# A minibinder on the helices and strand edge of RecR

The binder covered a surface of RecR that ran from the target's N-terminal helices, across a stretch of strand, to a patch of mixed polar and aromatic side chains. The target was recombination protein RecR from an unclassified Candidatus Omnitrophota bacterium, and the binder was a 63-residue miniprotein that faced it with helices 1 and 3.

Target sequence: MPGIGRKSAERIAFYILEMPSADVLKLSSSIQRVKKELFHCRICNNLSDSELCSICRKPSRKRTTICVVENPRDIEAIEKSGVYEGLYYVLWGAISPLQGIAPEDLKIGKLISYLRSGKIKEIIIATNFTPEGESTAFFLRKKIADLKLNIKLTRLSQGIPTGSSLEYLDEATIGRAIELRR

Starting binder: SNQLEQFAYALYILVNNRVGKKDPEKIKRLEEIRKEIEENPDDEDKLIKLMIELLEIFAEAKQ

Computed backbone of the complex, before any changes:
């Protein structure tokens, strides 16, 4: 599963070994159903119970703008602001030398393919204002610019304190950061 | 936060949306799960147990 390392998989296996047999049968049935019903959204890469998530399938969404975030929790924070009407892309991480995440480890192929479709006019880089988030923003800016597509690249305004995660900010602060993006 | 916590929280959001407002017992348990994820972002054993429970709730909720 995405986001799960080898040690975490070993811990899951051990947990299953300790379960009563009746519970293992129930878990097995649940896993079979989940495999049929969980997807990575075709556009935004978030977890979804269909090929398009509830946001991406809404007709009211502005389909010319993508907001790139590090994780699904950031979507929740931006949605709460009430000022963003576009689509998202979830990176499921950020560049981190400490965690061994290099630029090439970011799975952005789906994003790049969608950008080449010609539908997108603007990308908002909404990675967090941390060293990892800024490194990721720099990489994305360069990678997308190298595509030579007619796409406006913007970054959230620095009205947000350095080191902050969007999920911990009030909705007005996030809304202003979106509106004042550069 | 680590990737396991991020995935657990995403799964919580998805399962919570599927359950909606139909099952008071599941609604209460899902809120407890959200708090446990938020309060234990680095406790991998707990996060794994919570994710397994979320998968079970997900499988039971869809009609």
């Amino acid at each position: 599963m995405p986001g799960i390392g080898r040690k975490s998989a070993e811990r899951i296996a051990f947990y299953i070994l300790e379960m009563p047999s009746a519970d293992v049968l129930k878990l097995s049935s649940s896993i079979q159903r989940v495999k049929k019903e969980l997807f990575h959204c075709r556009i935004c890469n978030n977890l979804s119970d269909s090929e398009l998530c509830s946001i991406c399938r809404k007709p009211s969404r502005k389909r010319t703008t993508i907001c790139v975030v590090e994780n699904p929790r950031d979507i929740e924070a931006i949605e709460k602001s009430g000022v963003y009407e576009g689509l998202y892309y979830v990176l499921w991480g950020a560049i981190s030398p400490l965690q061994g995440i290099a630029p090439e480890d970011l799975k952005i192929g789906k994003l790049i393919s969608y950008l080449r479709s010609g539908k997108i006019k603007e990308i908002i880089i909404a990675t967090n204002f941390t060293p990892e988030g800024e490194s990721t923003a720099f990489f994305l800016r360069k990678k997308i610019a190298d595509l030579k597509l007619n796409i406006k690249l913007t970054r959230l305004s620095q009205g947000i304190p350095t080191g902050s995660s969007l999920e911990y900010l009030d909705e007005a602060t996030i809304g202003r950061a979106i509106e004042l993006r550069r | 936060s680590n990737q396991l916590e991020q995935f657990a929280y995403a799964l919580y959001i998805l399962v919570n949306n599927r359950v909606g407002k139909k099952d008071p017992e599941k609604i209460k348990r899902l809120e407890e799960i959200r708090k446990e994820i938020e309060e234990n972002p680095d406790d991998e054993d707990k996060l794994i147990k919570l994710m397994i429970e979320l998968l079970e709730i997900f499988a039971e909720a869809k009609q």

All structures and outcomes described here were computed, and none was measured. Each step was made on the baseline, the best design up to that point, and compared with it.

## Helix 3 and the Asn71 patch

With valine in place of the binder's Ala59, the complex was predicted to form about as readily as before. Both residues lay against the target's Ser30 and Arg33 and made a backbone hydrogen bond to Arg33. The extra bulk found no new partner, and alanine stayed.

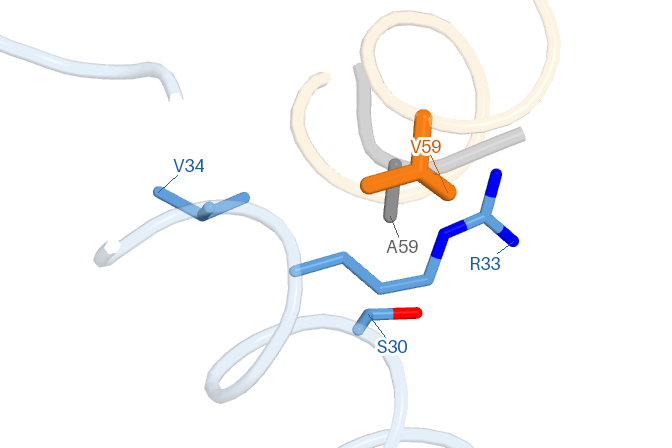
Valine in place of Ala59 near the target's Ser30, Arg33 and Val34, with the old side chain gray, the new one orange and target residues blue. Here and below, any dashes link polar atoms that lie close in one sampled model; only those that persist from model to model count as bonds in the text.

Proline in place of Glu44, together with phenylalanine in place of Ile48, gave stronger predicted binding than the baseline. Position 44 traded a salt bridge with the target's Arg11 for contact with Ser8, while position 48 kept the target's Ile12 and exchanged Arg11 for Met1. An aromatic ring plausibly suited these nonpolar neighbors, though neither mutation could be credited alone. Both were carried forward.

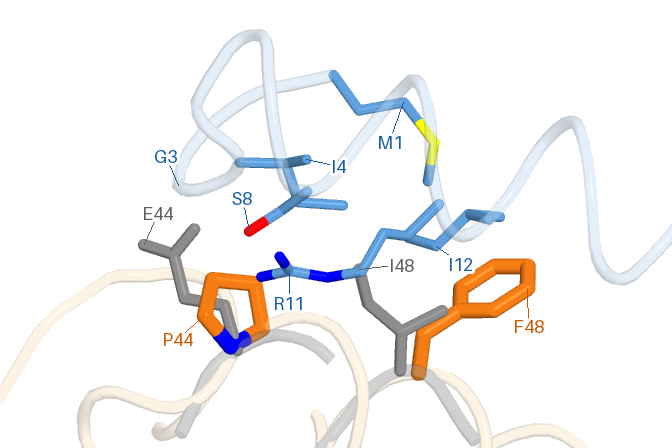
Proline in place of Glu44 and phenylalanine in place of Ile48, with the target's Met1, Ser8, Arg11 and Ile12.

In terms of modelled binding, asparagine in place of Gln6 was neither a gain nor a loss. The shorter amide still hydrogen-bonded to the target's Asn71 but no longer reached Trp92. Glutamine was retained.

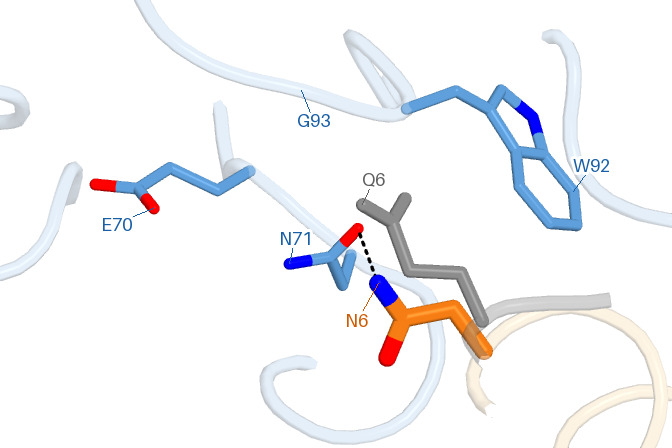
Asparagine in place of Gln6, beside the target's Asn71 and Trp92.

The outcome of isoleucine in place of Phe58 was a predicted loss of binding. The ring had rested against the target's Arg33, Leu38 and Asp49, whereas isoleucine held no lasting contact. Being hydrophobic was apparently not enough without the ring's reach, and a new salt bridge from the binder's Lys62 to the target's Glu37 did not compensate.

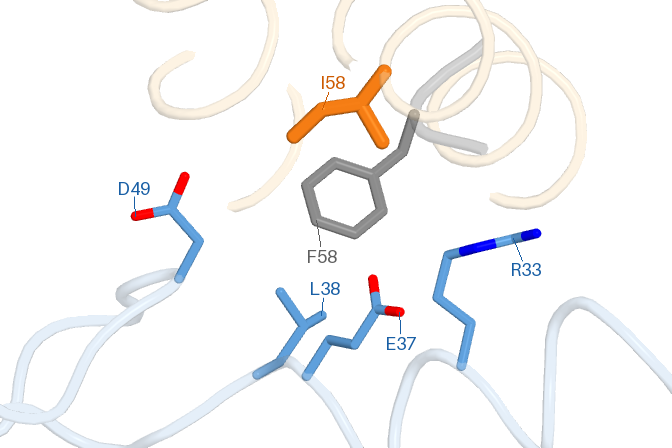
Isoleucine in place of Phe58, with the target's Arg33, Leu38 and Asp49.

With glycine in place of Phe48 and methionine in place of Phe58, the complex was predicted to form far less readily. The binder could not be placed reliably, so there were no new contacts to read. Removing both rings may have loosened helix 3 at each end, and glycine also tends to destabilize helices. The baseline kept both phenylalanines.

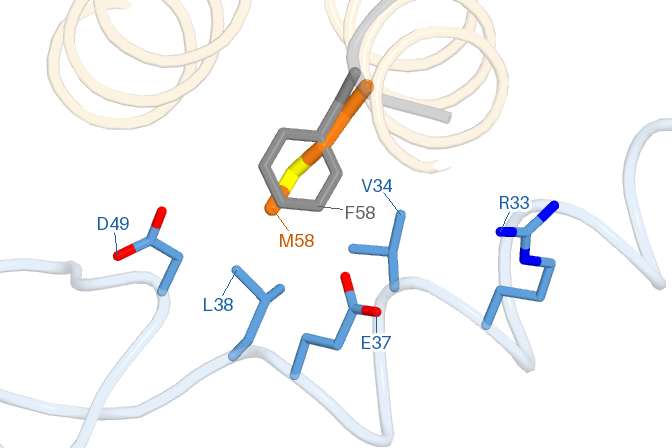
Methionine in place of Phe58, with the target's Arg33, Val34, Leu38 and Asp49.

## The central strand and its flanking helices

The next step put tyrosine in place of Phe7, phenylalanine in place of Tyr9 and isoleucine in place of Glu56, and modelled binding was stronger. Tyr7 stayed on the target's Trp92, left Leu47, and met His40 with both packing and a hydrogen bond, something its added hydroxyl made possible. Phe9 gave up a hydrogen bond to the target's Glu76 but lay against Pro72, Arg73 and Glu76. Ile56 met the target's Lys26, where glutamate had only grazed Ser30. All three joined the baseline, their separate shares unknown.

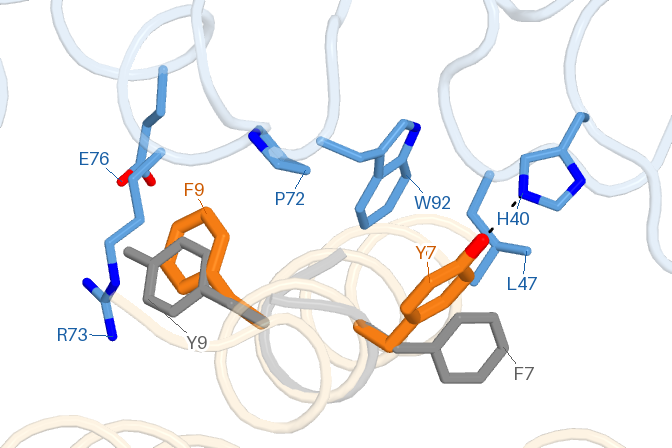
Tyrosine in place of Phe7 and phenylalanine in place of Tyr9, with the target's His40, Pro72, Arg73, Glu76 and Trp92.

For predicted binding, leucine in place of Asp45 was an improvement. Aspartate had made a hydrogen bond to the target's Ser8 and a salt bridge with Arg11. Leucine instead settled against Ile12 and Tyr15, and the binder's Phe48 also gained contact with Tyr15. Covering this nonpolar patch seemed worth more than the polar pairings, with which water competes. Leu45 was kept.

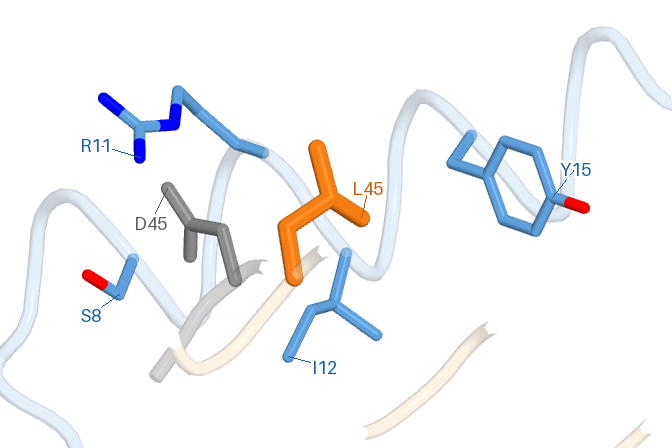
Leucine in place of Asp45, with the target's Ser8, Arg11, Ile12 and Tyr15.

Glutamine in place of Ala10 brought a loss of computed binding. Alanine had sat among the target's Leu47, Pro72 and Trp92. Glutamine added contact with Asn46 and a hydrogen bond to the Leu47 backbone, but lost Trp92, and the binder's Leu11 came away from Leu47. The site was probably too snug for a long polar side chain, and alanine remained.

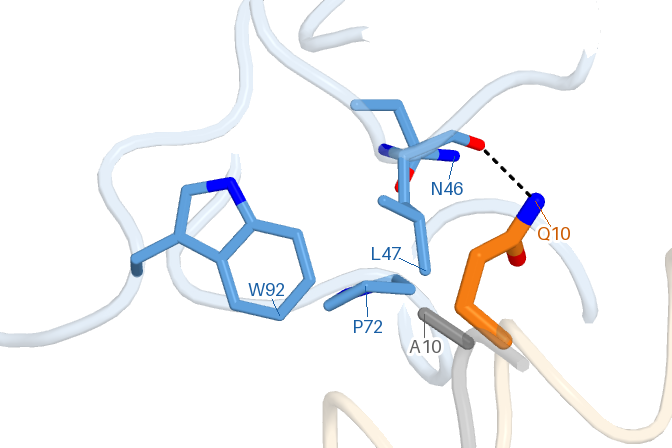
Glutamine in place of Ala10, among the target's Asn46, Leu47, Pro72 and Trp92.

With lysine in place of Leu45 and tyrosine in place of Phe58, the complex was expected to form much less readily. Lys45 kept the target's Tyr15 but lost Ile12, and Tyr58 kept Arg33 and Asp49 but lost Leu38. Each more polar residue thus gave up an aliphatic partner, although the cost could not be divided between them. Neither was adopted.

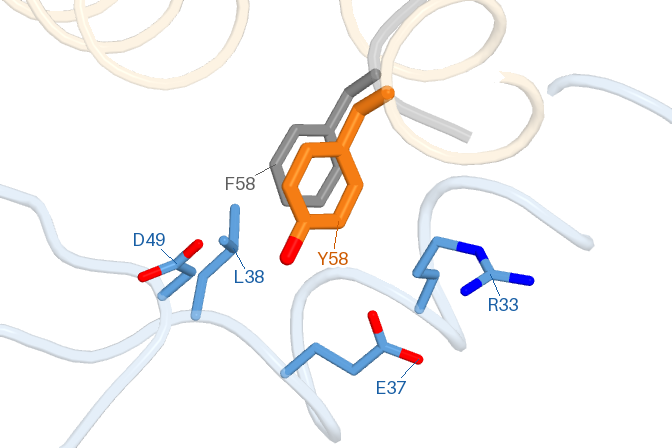
Tyrosine in place of Phe58, with the target's Arg33, Leu38 and Asp49.

## Helix 1 along Trp92 and Leu47

Arginine in place of Gln6 was predicted to bind more strongly than the baseline. In this baseline, glutamine touched the target's Asn71 and Trp92 without the hydrogen bond seen earlier. Arginine kept both contacts and hydrogen-bonded to Asn71. Its long chain and flat, charged tip may have served both partners better than either amide had. Arg6 entered the baseline.

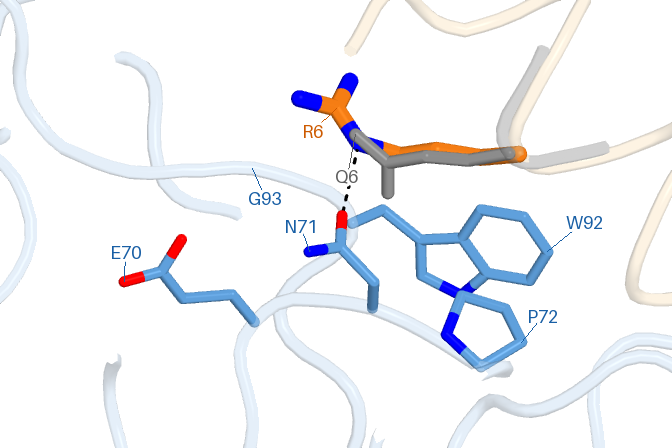
Arginine in place of Gln6, beside the target's Asn71 and Trp92.

In terms of modelled binding, threonine in place of Arg6 was a large setback. It still touched the target's Asn71 and Trp92, but the hydrogen bond to Asn71 disappeared. The binder's Tyr7 also lost the target's His40, and the binder's Gln3 lost its hydrogen bond to the Trp92 backbone. Since glutamine too had lacked the Asn71 bond just before, this wider disturbance probably mattered. Arginine stayed.

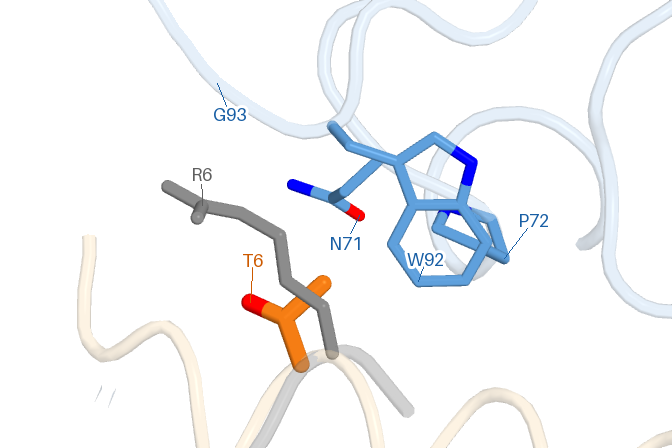
Threonine in place of Arg6, beside the target's Asn71 and Trp92.

The outcome of proline in place of Arg6 and aspartate in place of Tyr7 was a large predicted loss. Both side-chain hydrogen bonds vanished, leaving Pro6 just brushing the target's Asn71 and Asp7 hardly reaching Trp92. The binder's Ala10 and Leu11 also left the target's Leu47. Proline may have distorted the helix, and aspartate offered no ring for packing. The pair was discarded.

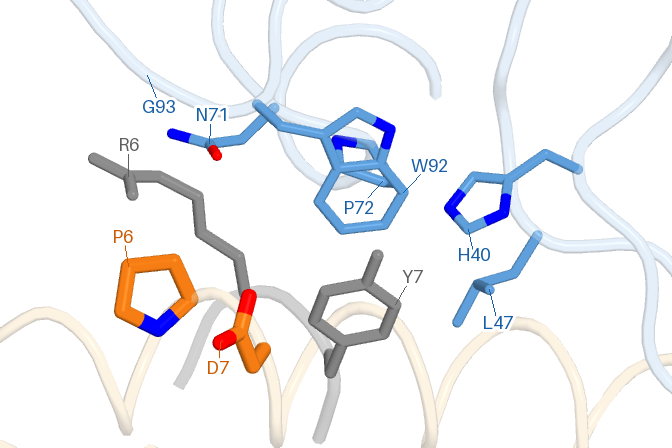
Proline in place of Arg6 and aspartate in place of Tyr7, with the target's His40, Asn71 and Trp92.

With tyrosine in place of Leu14, the complex was predicted to form far less readily. Leucine had fitted against the target's Leu47, Ser48 and Asp49, while the variant yielded no dependable binding arrangement. Crowding by the larger ring was a possible cause, but there were no contacts to confirm it. Leucine was retained.

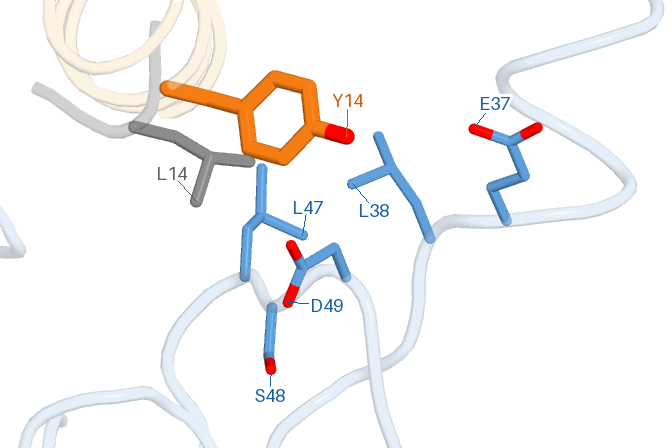
Tyrosine in place of Leu14, with the target's Leu47, Ser48 and Asp49.

## The Ile12 patch and the two arginines, Arg33 and Arg73

Glutamine in place of Phe48 gave weaker computed binding than the baseline. The ring had covered the target's Ile12, Tyr15 and Ile16, whereas glutamine touched Ile4 and Ile12. The binder's Pro44 and Leu45 also lost the target's Ser8 and Ile12, respectively. This suggested that the ring held a hydrophobic cluster together, and Phe48 stayed.

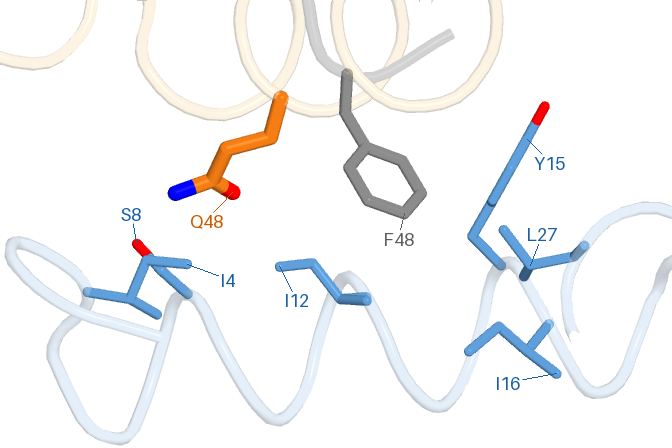
Glutamine in place of Phe48, with the target's Ile4, Ile12, Tyr15 and Ile16.

Another step combined glutamine in place of Glu5, tryptophan in place of Phe9 and alanine in place of Phe58, and predicted binding fell. Neutral Gln5 lost the salt bridge to the target's Arg73, and Trp9 kept Arg73 but not Glu76. Ala58 only skimmed the target's Arg33, leaving Leu38 and Asp49 behind. Any of these could have contributed, and none was carried forward.

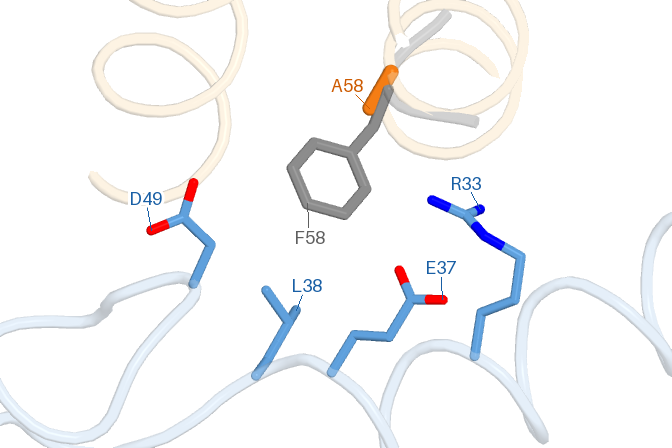
Alanine in place of Phe58, with the target's Arg33, Leu38 and Asp49.

Tyrosine in place of Pro44, alanine in place of Leu45 and isoleucine in place of Lys49 together led to a loss of modelled binding. Tyr44 left the target's Ser8 and scarcely met Gly3. Ala45 touched Ser8, Arg11 and Ile12 but not Tyr15, which the binder's Phe48 also lost. Ile49 lay on the target's Tyr15 as lysine had. Thinner coverage of that ring may have contributed, though no single cause was isolated. The baseline stood.

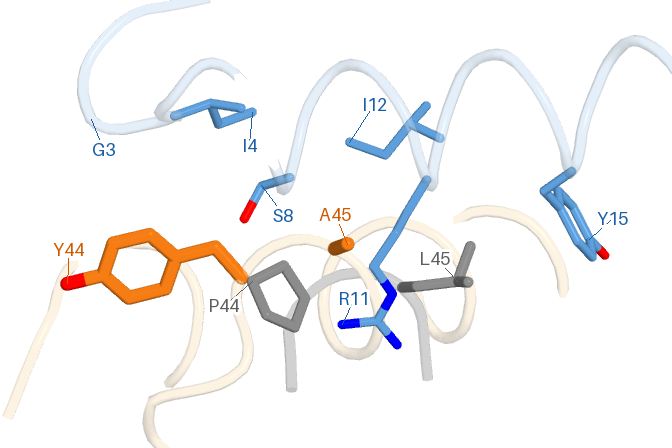
Tyrosine in place of Pro44 and alanine in place of Leu45, with the target's Gly3, Ser8, Arg11, Ile12 and Tyr15.

## The whole interface

The best design carried Arg6, Tyr7, Phe9, Pro44, Leu45, Phe48 and Ile56. It had a confidently modelled interface and was predicted to bind far better than the start.

Final binder: SNQLERYAFALYILVNNRVGKKDPEKIKRLEEIRKEIEENPDDPLKLFKLMIELLIIFAEAKQ

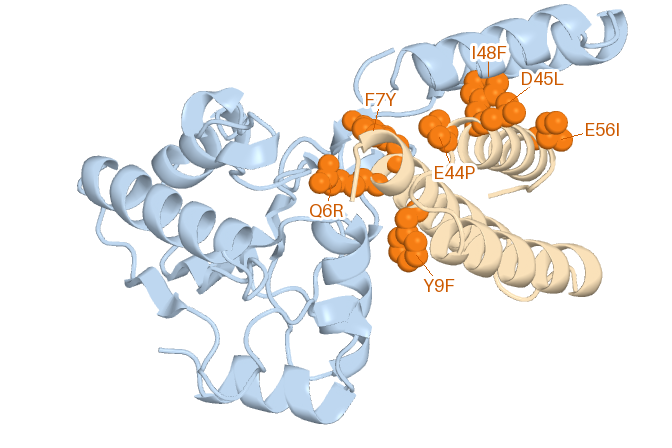
The final complex, with the target pale blue, the binder pale orange and side chains that differ from the start as orange spheres.

On helix 3, the predictions favored leucine at 45 and phenylalanine at 48 over the target's Ile12, Tyr15 and Ile16. They also favored phenylalanine at 58, spanning the target's Arg33, Leu38 and Asp49, as every variant that replaced it fared worse. Valine at 59 offered nothing over alanine.

On helix 1, they favored a long hydrogen-bonding arginine at 6 against the target's Asn71 and Trp92, with a small alanine at 10 and leucine at 14 along the target's Leu47. Tyr7, reaching the target's His40, belonged to the favored design but was tested only alongside other mutations, as were Phe9, Pro44 and Ile56.

The predictions argued against polar residues on the Ile12 patch, threonine at 6, and larger side chains such as glutamine at 10 or tyrosine at 14. A new hydrogen bond or salt bridge tended not to pay when it came at the expense of close nonpolar packing.